# Nanobody design against a Myxococcales SCP2 domain

The target was the SCP2 sterol-binding domain-containing protein from Myxococcales bacterium.

Target sequence: MPDASTSFTRDIPERIAKNPARASLIGATFVFRITGEGGGTWTVALKDNAGVVPGEAEDADCTLTMTHDAWREISDHPGRAMHHFTSGVVQVTGNAMLAIKLPAIIG

Starting nanobody, numbered sequentially: QVQLVESGGGLVRTGGSLRLSCAASGSDFEILLAKWYRQAPGLQREWIATIFINGFTEYASSVEGRFTGSRENEETVYLYLNNLEPEDTAVYYCEVTDLKTDESYWGQGTQVTVSS

A model of the two together, with the target as the first chain:
Amino acid sequence: MPDASTSFTRDIPERIAKNPARASLIGATFVFRITGEGGGTWTVALKDNAGVVPGEAEDADCTLTMTHDAWREISDHPGRAMHHFTSGVVQVTGNAMLAIKLPAIIG
Amino acid sequence: QVQLVESGGGLVRTGGSLRLSCAASGSDFEILLAKWYRQAPGLQREWIATIFINGFTEYASSVEGRFTGSRENEETVYLYLNNLEPEDTAVYYCEVTDLKTDESYWGQGTQVTVSS
Repeated sequence: MPDASTSFTRDIPERIAKNPARASLIGATFVFRITGEGGGTWTVALKDNAGVVPGEAEDADCTLTMTHDAWREISDHPGRAMHHFTSGVVQVTGNAMLAIKLPAIIG
Repeated sequence: QVQLVESGGGLVRTGGSLRLSCAASGSDFEILLAKWYRQAPGLQREWIATIFINGFTEYASSVEGRFTGSRENEETVYLYLNNLEPEDTAVYYCEVTDLKTDESYWGQGTQVTVSS
């Protein structure tokens, strides 16, 4: 069961590295705010220079906010990610259409 | 130029099954969303299913439990129609949204006719 730190420092960077062309096709920057104990804030760039860094980028196209427990559930059951977006478990600001694209890389 | 082709319609008896196909073609195309609609003569077009890029699918209550959507690959989705009833008779349409451009495209439709 991956925690947020492992997800953003190892798992997501590995998924980006496996499919850099798809990351470039999305062409957007995402901020993840994972609240609660063990959480944090990371920026996921899905662009030509794709990668993950700690902190919040000022120019993010989309910001996703959720609890650490919600992150773990989505990570364990990626097929249900869209349900969590529509139910308000994941709060999305910015261009919400971009959040729909995230499962192409991290789902 | 993106071309969208629906297929798989036909005439079936009540209780029968069909598989509809929606295939998009074109350079760099990948389906972000696919939506299935149907339209019976004289009625408004009705949304029936949405298939997301990760394969998750939502259904209208009128078809939930009988219809199943699935993603075959980056350019093709299916809609399985089971336990068909005469009220399912309609032209079925696919609308797809391109991952790269966010633009949407419609097919010409495929006729489904369910006989008693």

Every structure and binding outcome described here was predicted by computer, not measured.

## 1. L32->T and N54->G

With L32->T in CDR1 and N54->G in CDR2, the mutant came out far behind the starting nanobody in the prediction. L32 had rested against target I100 and K101, while N54 had touched target P103 and hydrogen-bonded to the P78 backbone. The mutant could not be placed reliably, perhaps because both swaps removed contact surface.

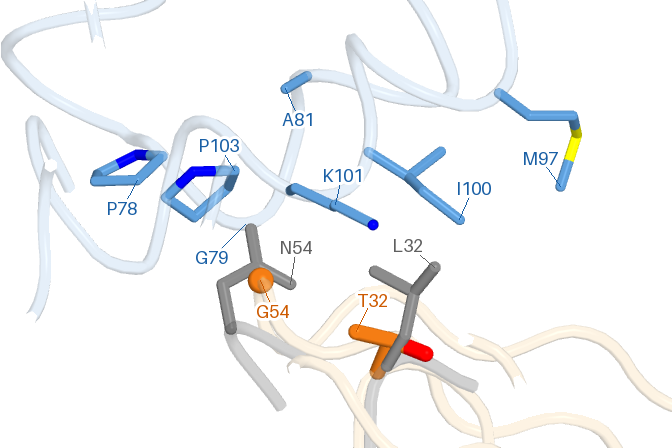
N54->G and L32->T near target P78, I100, K101 and P103, with old side chains gray, new ones orange and target residues blue. In every panel, a dashed line is a polar contact in that particular model; the text follows the consensus of the predictions, so the two can differ.

## 2. E30->L and N54->W

Pairing E30->L in CDR1 with N54->W also finished far behind in the prediction. Leucine could not keep E30's salt bridge to target R22, and tryptophan may have been too large beside target P78 and P103. No dependable binding mode emerged, and either swap could have been responsible.

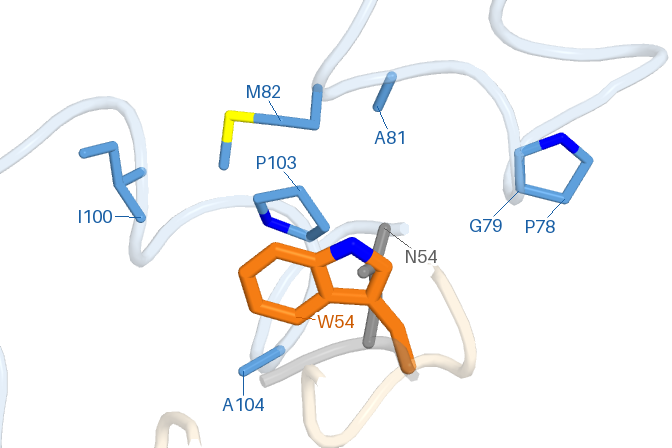
N54->W near target P78, M82 and P103.

## 3. L32->K and N54->L

The prediction put L32->K with N54->L far behind the starting nanobody. The complex was too uncertain to interpret, but lysine would have brought a positive charge toward target K101, and leucine could not reproduce asparagine's side-chain hydrogen bond.

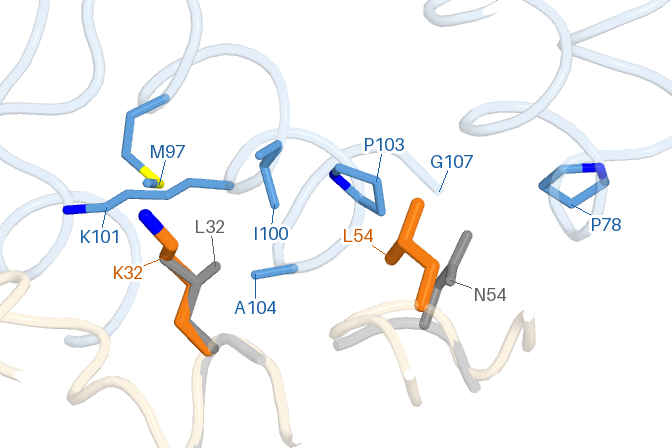
N54->L and L32->K, overlaid on the earlier design's pose, near target P78, I100, K101 and P103.

## 4. F29->Y and E103->K

F29->Y in CDR1 and E103->K in CDR3 came out ahead in the prediction, making this mutant the parent sequence for subsequent swaps. Neither position touched the target consistently before or after. Binder L99 gained a contact with target I26, so the benefit may have been indirect, through loop shape or overall charge.

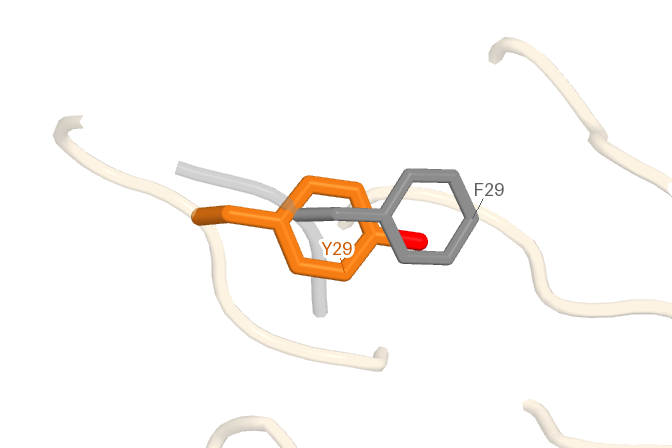
F29->Y, with no target residue near enough to draw.

## 5. D28->I and L33->F

The CDR1 swaps D28->I and L33->F came out ahead in the prediction, and both were kept. Position 28 lost its faint contact with target L25, while F33, like the leucine before it, only grazed target I100.

The main changes lay elsewhere. Binder Y29 settled against target L25, and binder I53 against R22. Binder L32 left target I100, F52 left M82, and N54 lost its hydrogen bond to P78. This suggested a favorable shift toward the target's R22 and L25, attributable to neither swap alone.

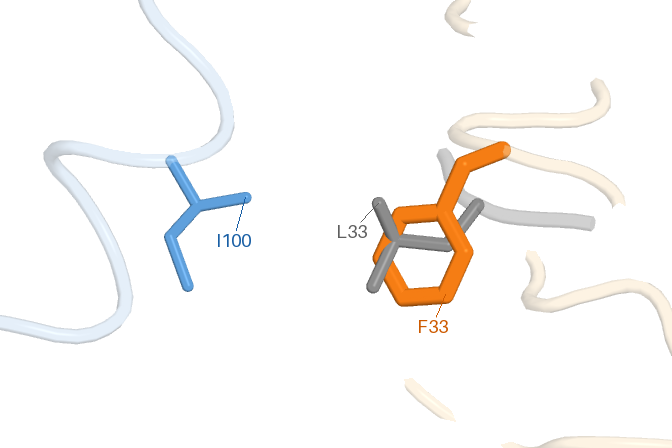
L33->F beside target I100.

## 6. N54->Y and F56->L

Combining N54->Y and F56->L in CDR2 left the mutant far behind the parent sequence in the prediction. N54 had lain against target P103 and F56 against G79, but the mutant had no trustworthy placement. Crowding at 54 or loss of the flat ring at 56 could have explained this.

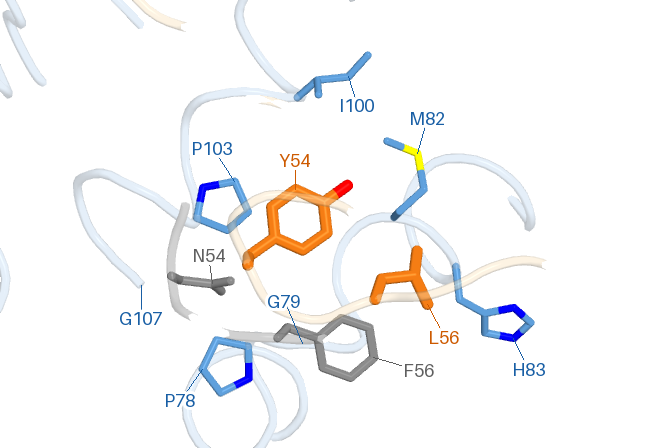
N54->Y and F56->L near target P78, G79, M82 and P103.

## 7. L99->I

On its own, L99->I in CDR3 came out ahead in the prediction and entered the parent sequence. Both residues contacted target L25, I26 and K101 and made a backbone hydrogen bond to K101, so the contacts did not explain the gain. Isoleucine branches closer to the backbone and may have fitted this largely nonpolar patch more snugly.

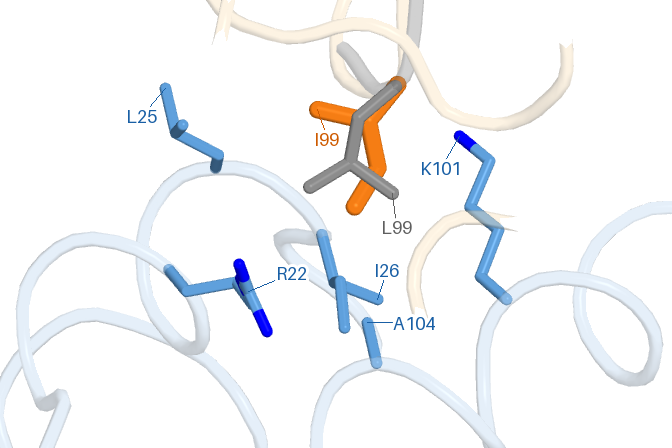
L99->I among target R22, L25, I26, K101 and A104.

## 8. F56->T

F56->T fell behind the parent sequence in the prediction. Phenylalanine had covered target G79, whereas threonine only brushed P78 and G79. Binder I99 lost its packing against target K101, although binder L32 regained I100, and F52 and I53 met target P103. Glycine leaves the helix backbone exposed, and a broad ring probably covered it better than a short side chain.

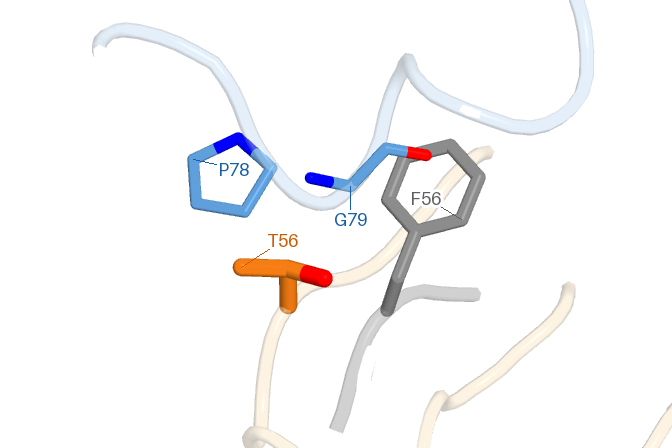
F56->T beside target P78 and G79.

## 9. I99->M and D102->E

In the prediction, the CDR3 pair I99->M and D102->E came out far behind. Methionine kept the target I26 and K101 contacts but lost L25. Glutamate preserved the M97 contact and the K101 salt bridge, and also lay along that lysine. Binder L32 and I53 picked up target I100 and P103, respectively. Losing L25 may have mattered, as may the greater flexibility of both new side chains.

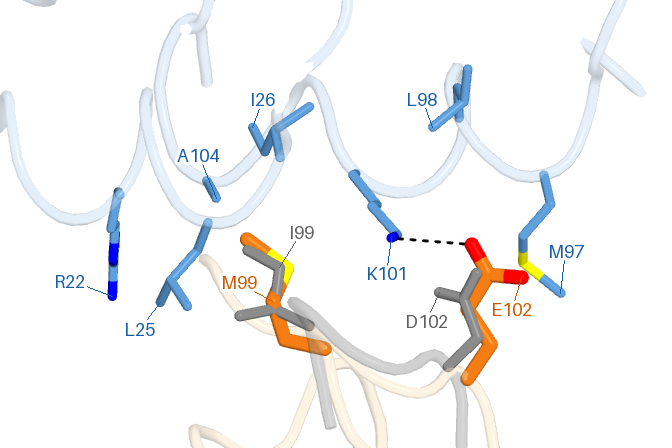
I99->M and D102->E near target L25, I26, M97 and K101.

## 10. I53->D

The single CDR2 swap I53->D landed far behind in the prediction. Isoleucine had nestled against target R22 and A104. Although aspartate might have paired with the arginine, no convincing complex formed in the model. The site probably needed a nonpolar group against A104 and the hydrocarbon stem of R22.

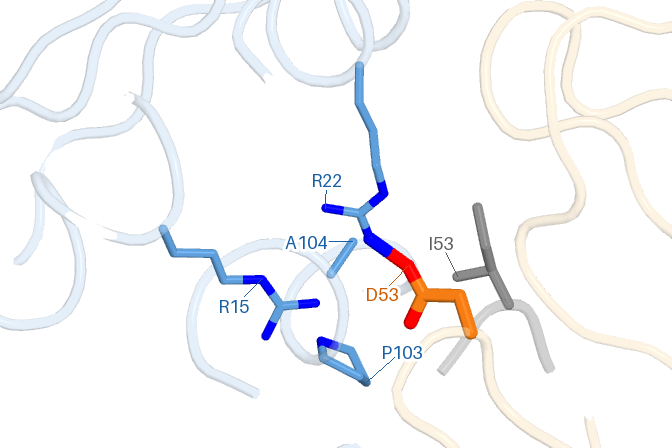
I53->D near target R15, R22, P103 and A104.

## 11. F56->G and I99->L

F56->G, together with the reversal I99->L, came out behind in the prediction. Glycine hardly reached target G79, and leucine held K101 but lost L25 and I26. Binder L32 regained target I100, I53 met P103, and N54 recovered its hydrogen bond to P78, without making up the difference. The result agreed with the earlier single swaps favoring F56 and I99.

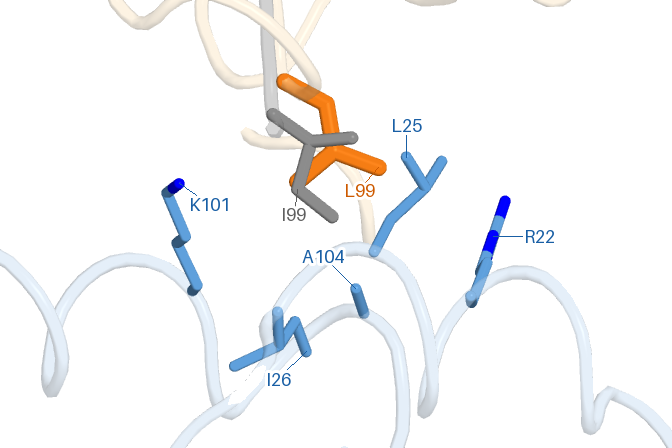
I99->L near target L25, I26 and K101.

## 12. I99->F

The prediction placed I99->F behind the parent sequence. Phenylalanine kept all of isoleucine's contacts, including the backbone hydrogen bond, and added target R22 and A104. Touching more of the target therefore did not ensure a better result, possibly because the rigid ring fitted the site less comfortably.

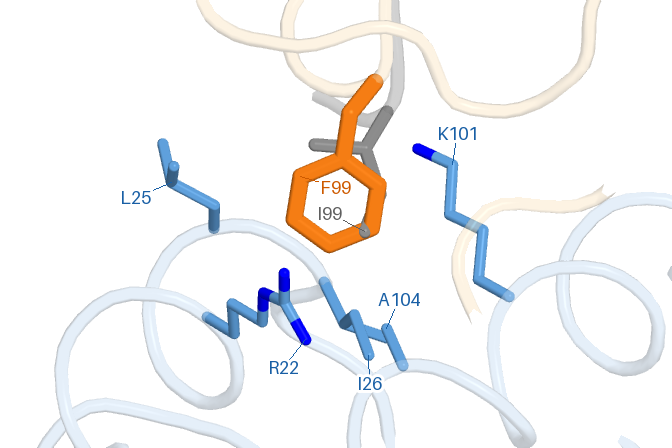
I99->F among target R22, L25, I26, K101 and A104.

## 13. I99->Y and K100->A

With I99->Y and K100->A in CDR3, the mutant came out far behind in the prediction. Tyrosine made the same contacts as phenylalanine, plus a hydrogen bond to the target R22 backbone. Binder K100 had leaned on target L25, but alanine only skimmed L25 and K101. Elsewhere, binder L32 reached target I100, and F56 reached R80 and H83. Extra bulk at 99, loss of lysine's long side chain, or both may have outweighed those additions.

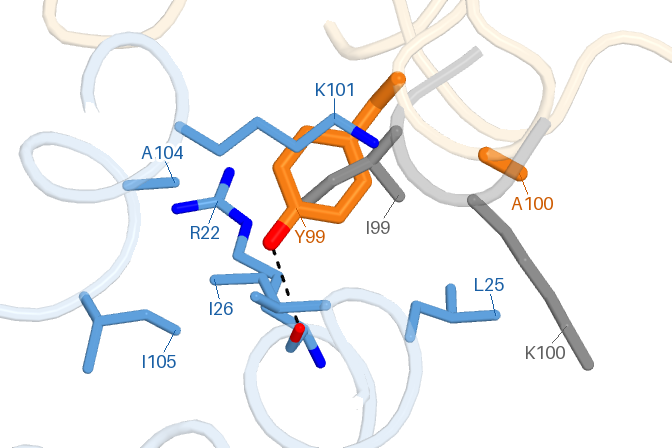
I99->Y and K100->A near target R22, L25, I26 and K101.

## 14. L32->F and I53->G

L32->F with I53->G trailed far behind in the prediction, which gave no reliable arrangement of the two proteins. Glycine removed the side chain that had met target R22 and A104, again suggesting a need for nonpolar bulk there. Phenylalanine may also have crowded L32's place against target K101.

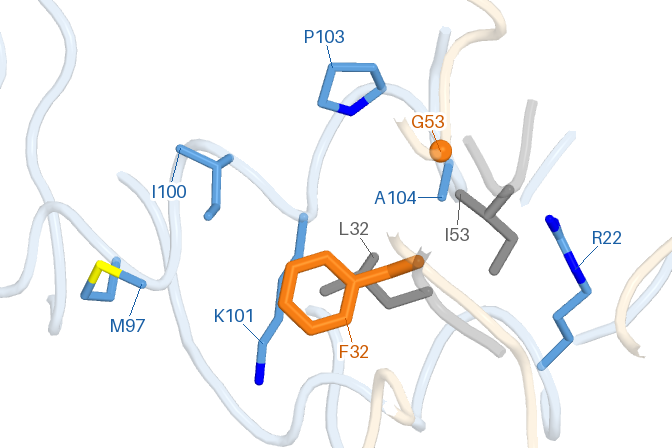
L32->F and I53->G near target R22, I100, K101 and A104.

## 15. Y29->F and I99->V

The conservative swaps Y29->F and I99->V came out far behind in the prediction. Position 29 still touched target L25, and binder I53 gained P103. Valine kept L25 and the backbone hydrogen bond but no longer packed against target I26 or K101. It was plausibly too short, although the missing tyrosine hydroxyl could also have contributed.

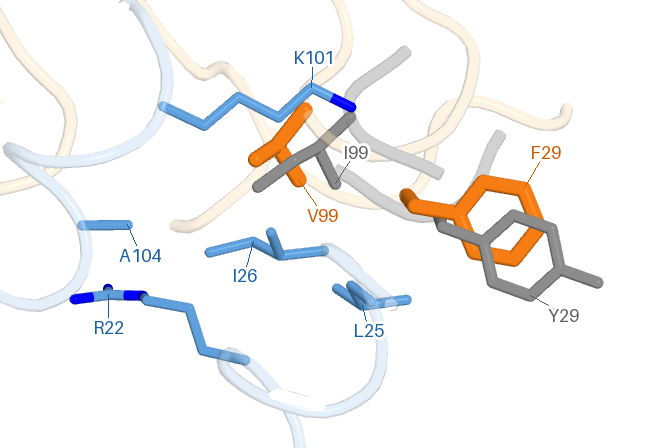
I99->V and Y29->F near target L25, I26 and K101.

## 16. I53->R and D102->L

Changing I53->R and D102->L put the mutant far behind in the prediction, with its position on the target unresolved. Arginine would have set a positive charge beside target R22. Leucine might have suited D102's neighbor, target M97, but could not keep the salt bridge to K101.

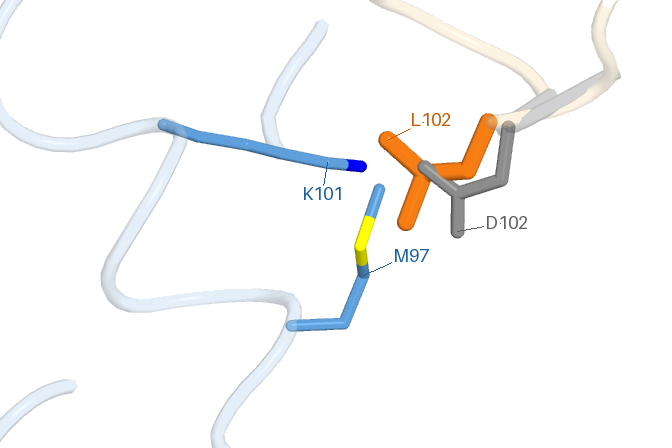
D102->L, overlaid on the earlier design's pose, near target M97 and K101.

## The resulting design and what the predictions favor

The best design was the mutant from section 7, carrying D28->I, F29->Y, L33->F, L99->I and E103->K. It came out far ahead of the starting nanobody in the prediction, with moderate confidence in the modelled interface.

Final sequence: QVQLVESGGGLVRTGGSLRLSCAASGSIYEILFAKWYRQAPGLQREWIATIFINGFTEYASSVEGRFTGSRENEETVYLYLNNLEPEDTAVYYCEVTDIKTDKSYWGQGTQVTVSS

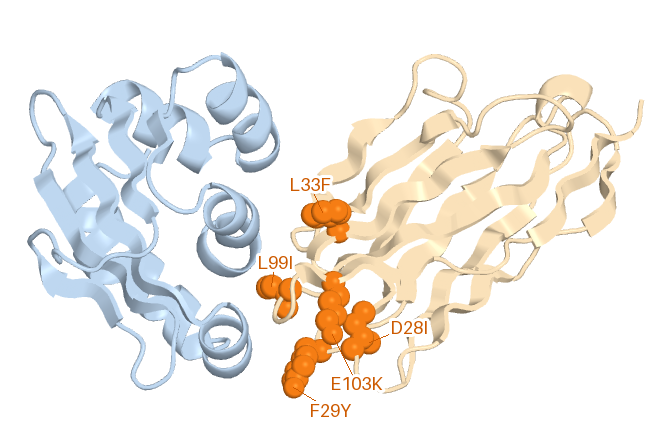
The whole final complex, with the target pale blue, the binder pale orange and side chains changed from the start as orange spheres.

The predictions favored medium-sized nonpolar side chains against the target's helices. The clearest evidence came from single swaps. Isoleucine beat leucine and phenylalanine at binder position 99, where it met target L25, I26 and K101 and made a backbone hydrogen bond to K101. Binder I53, against R22 and A104, was far better than aspartate, and the F56 ring over G79 was better than threonine.

Around these, binder Y29 and K100 covered target L25, L32 met K101, F33 rested on I100, and N54 touched P103. The acidic binder residues E30 and D102 paired with target R22 and K101, respectively. Every mutant that altered E30, L32, N54, K100 or D102 fell far behind, but each carried two swaps, so the case for keeping any one of them was less certain. Framework R71 remained close to target R22, a possible repulsion that went untested.

Overall, the predictions favored keeping both salt bridges and a close nonpolar fit at target L25 and I26. They argued against charge or glycine at binder position 53, small residues at 56, and aromatic rings at 99, even where these added contacts.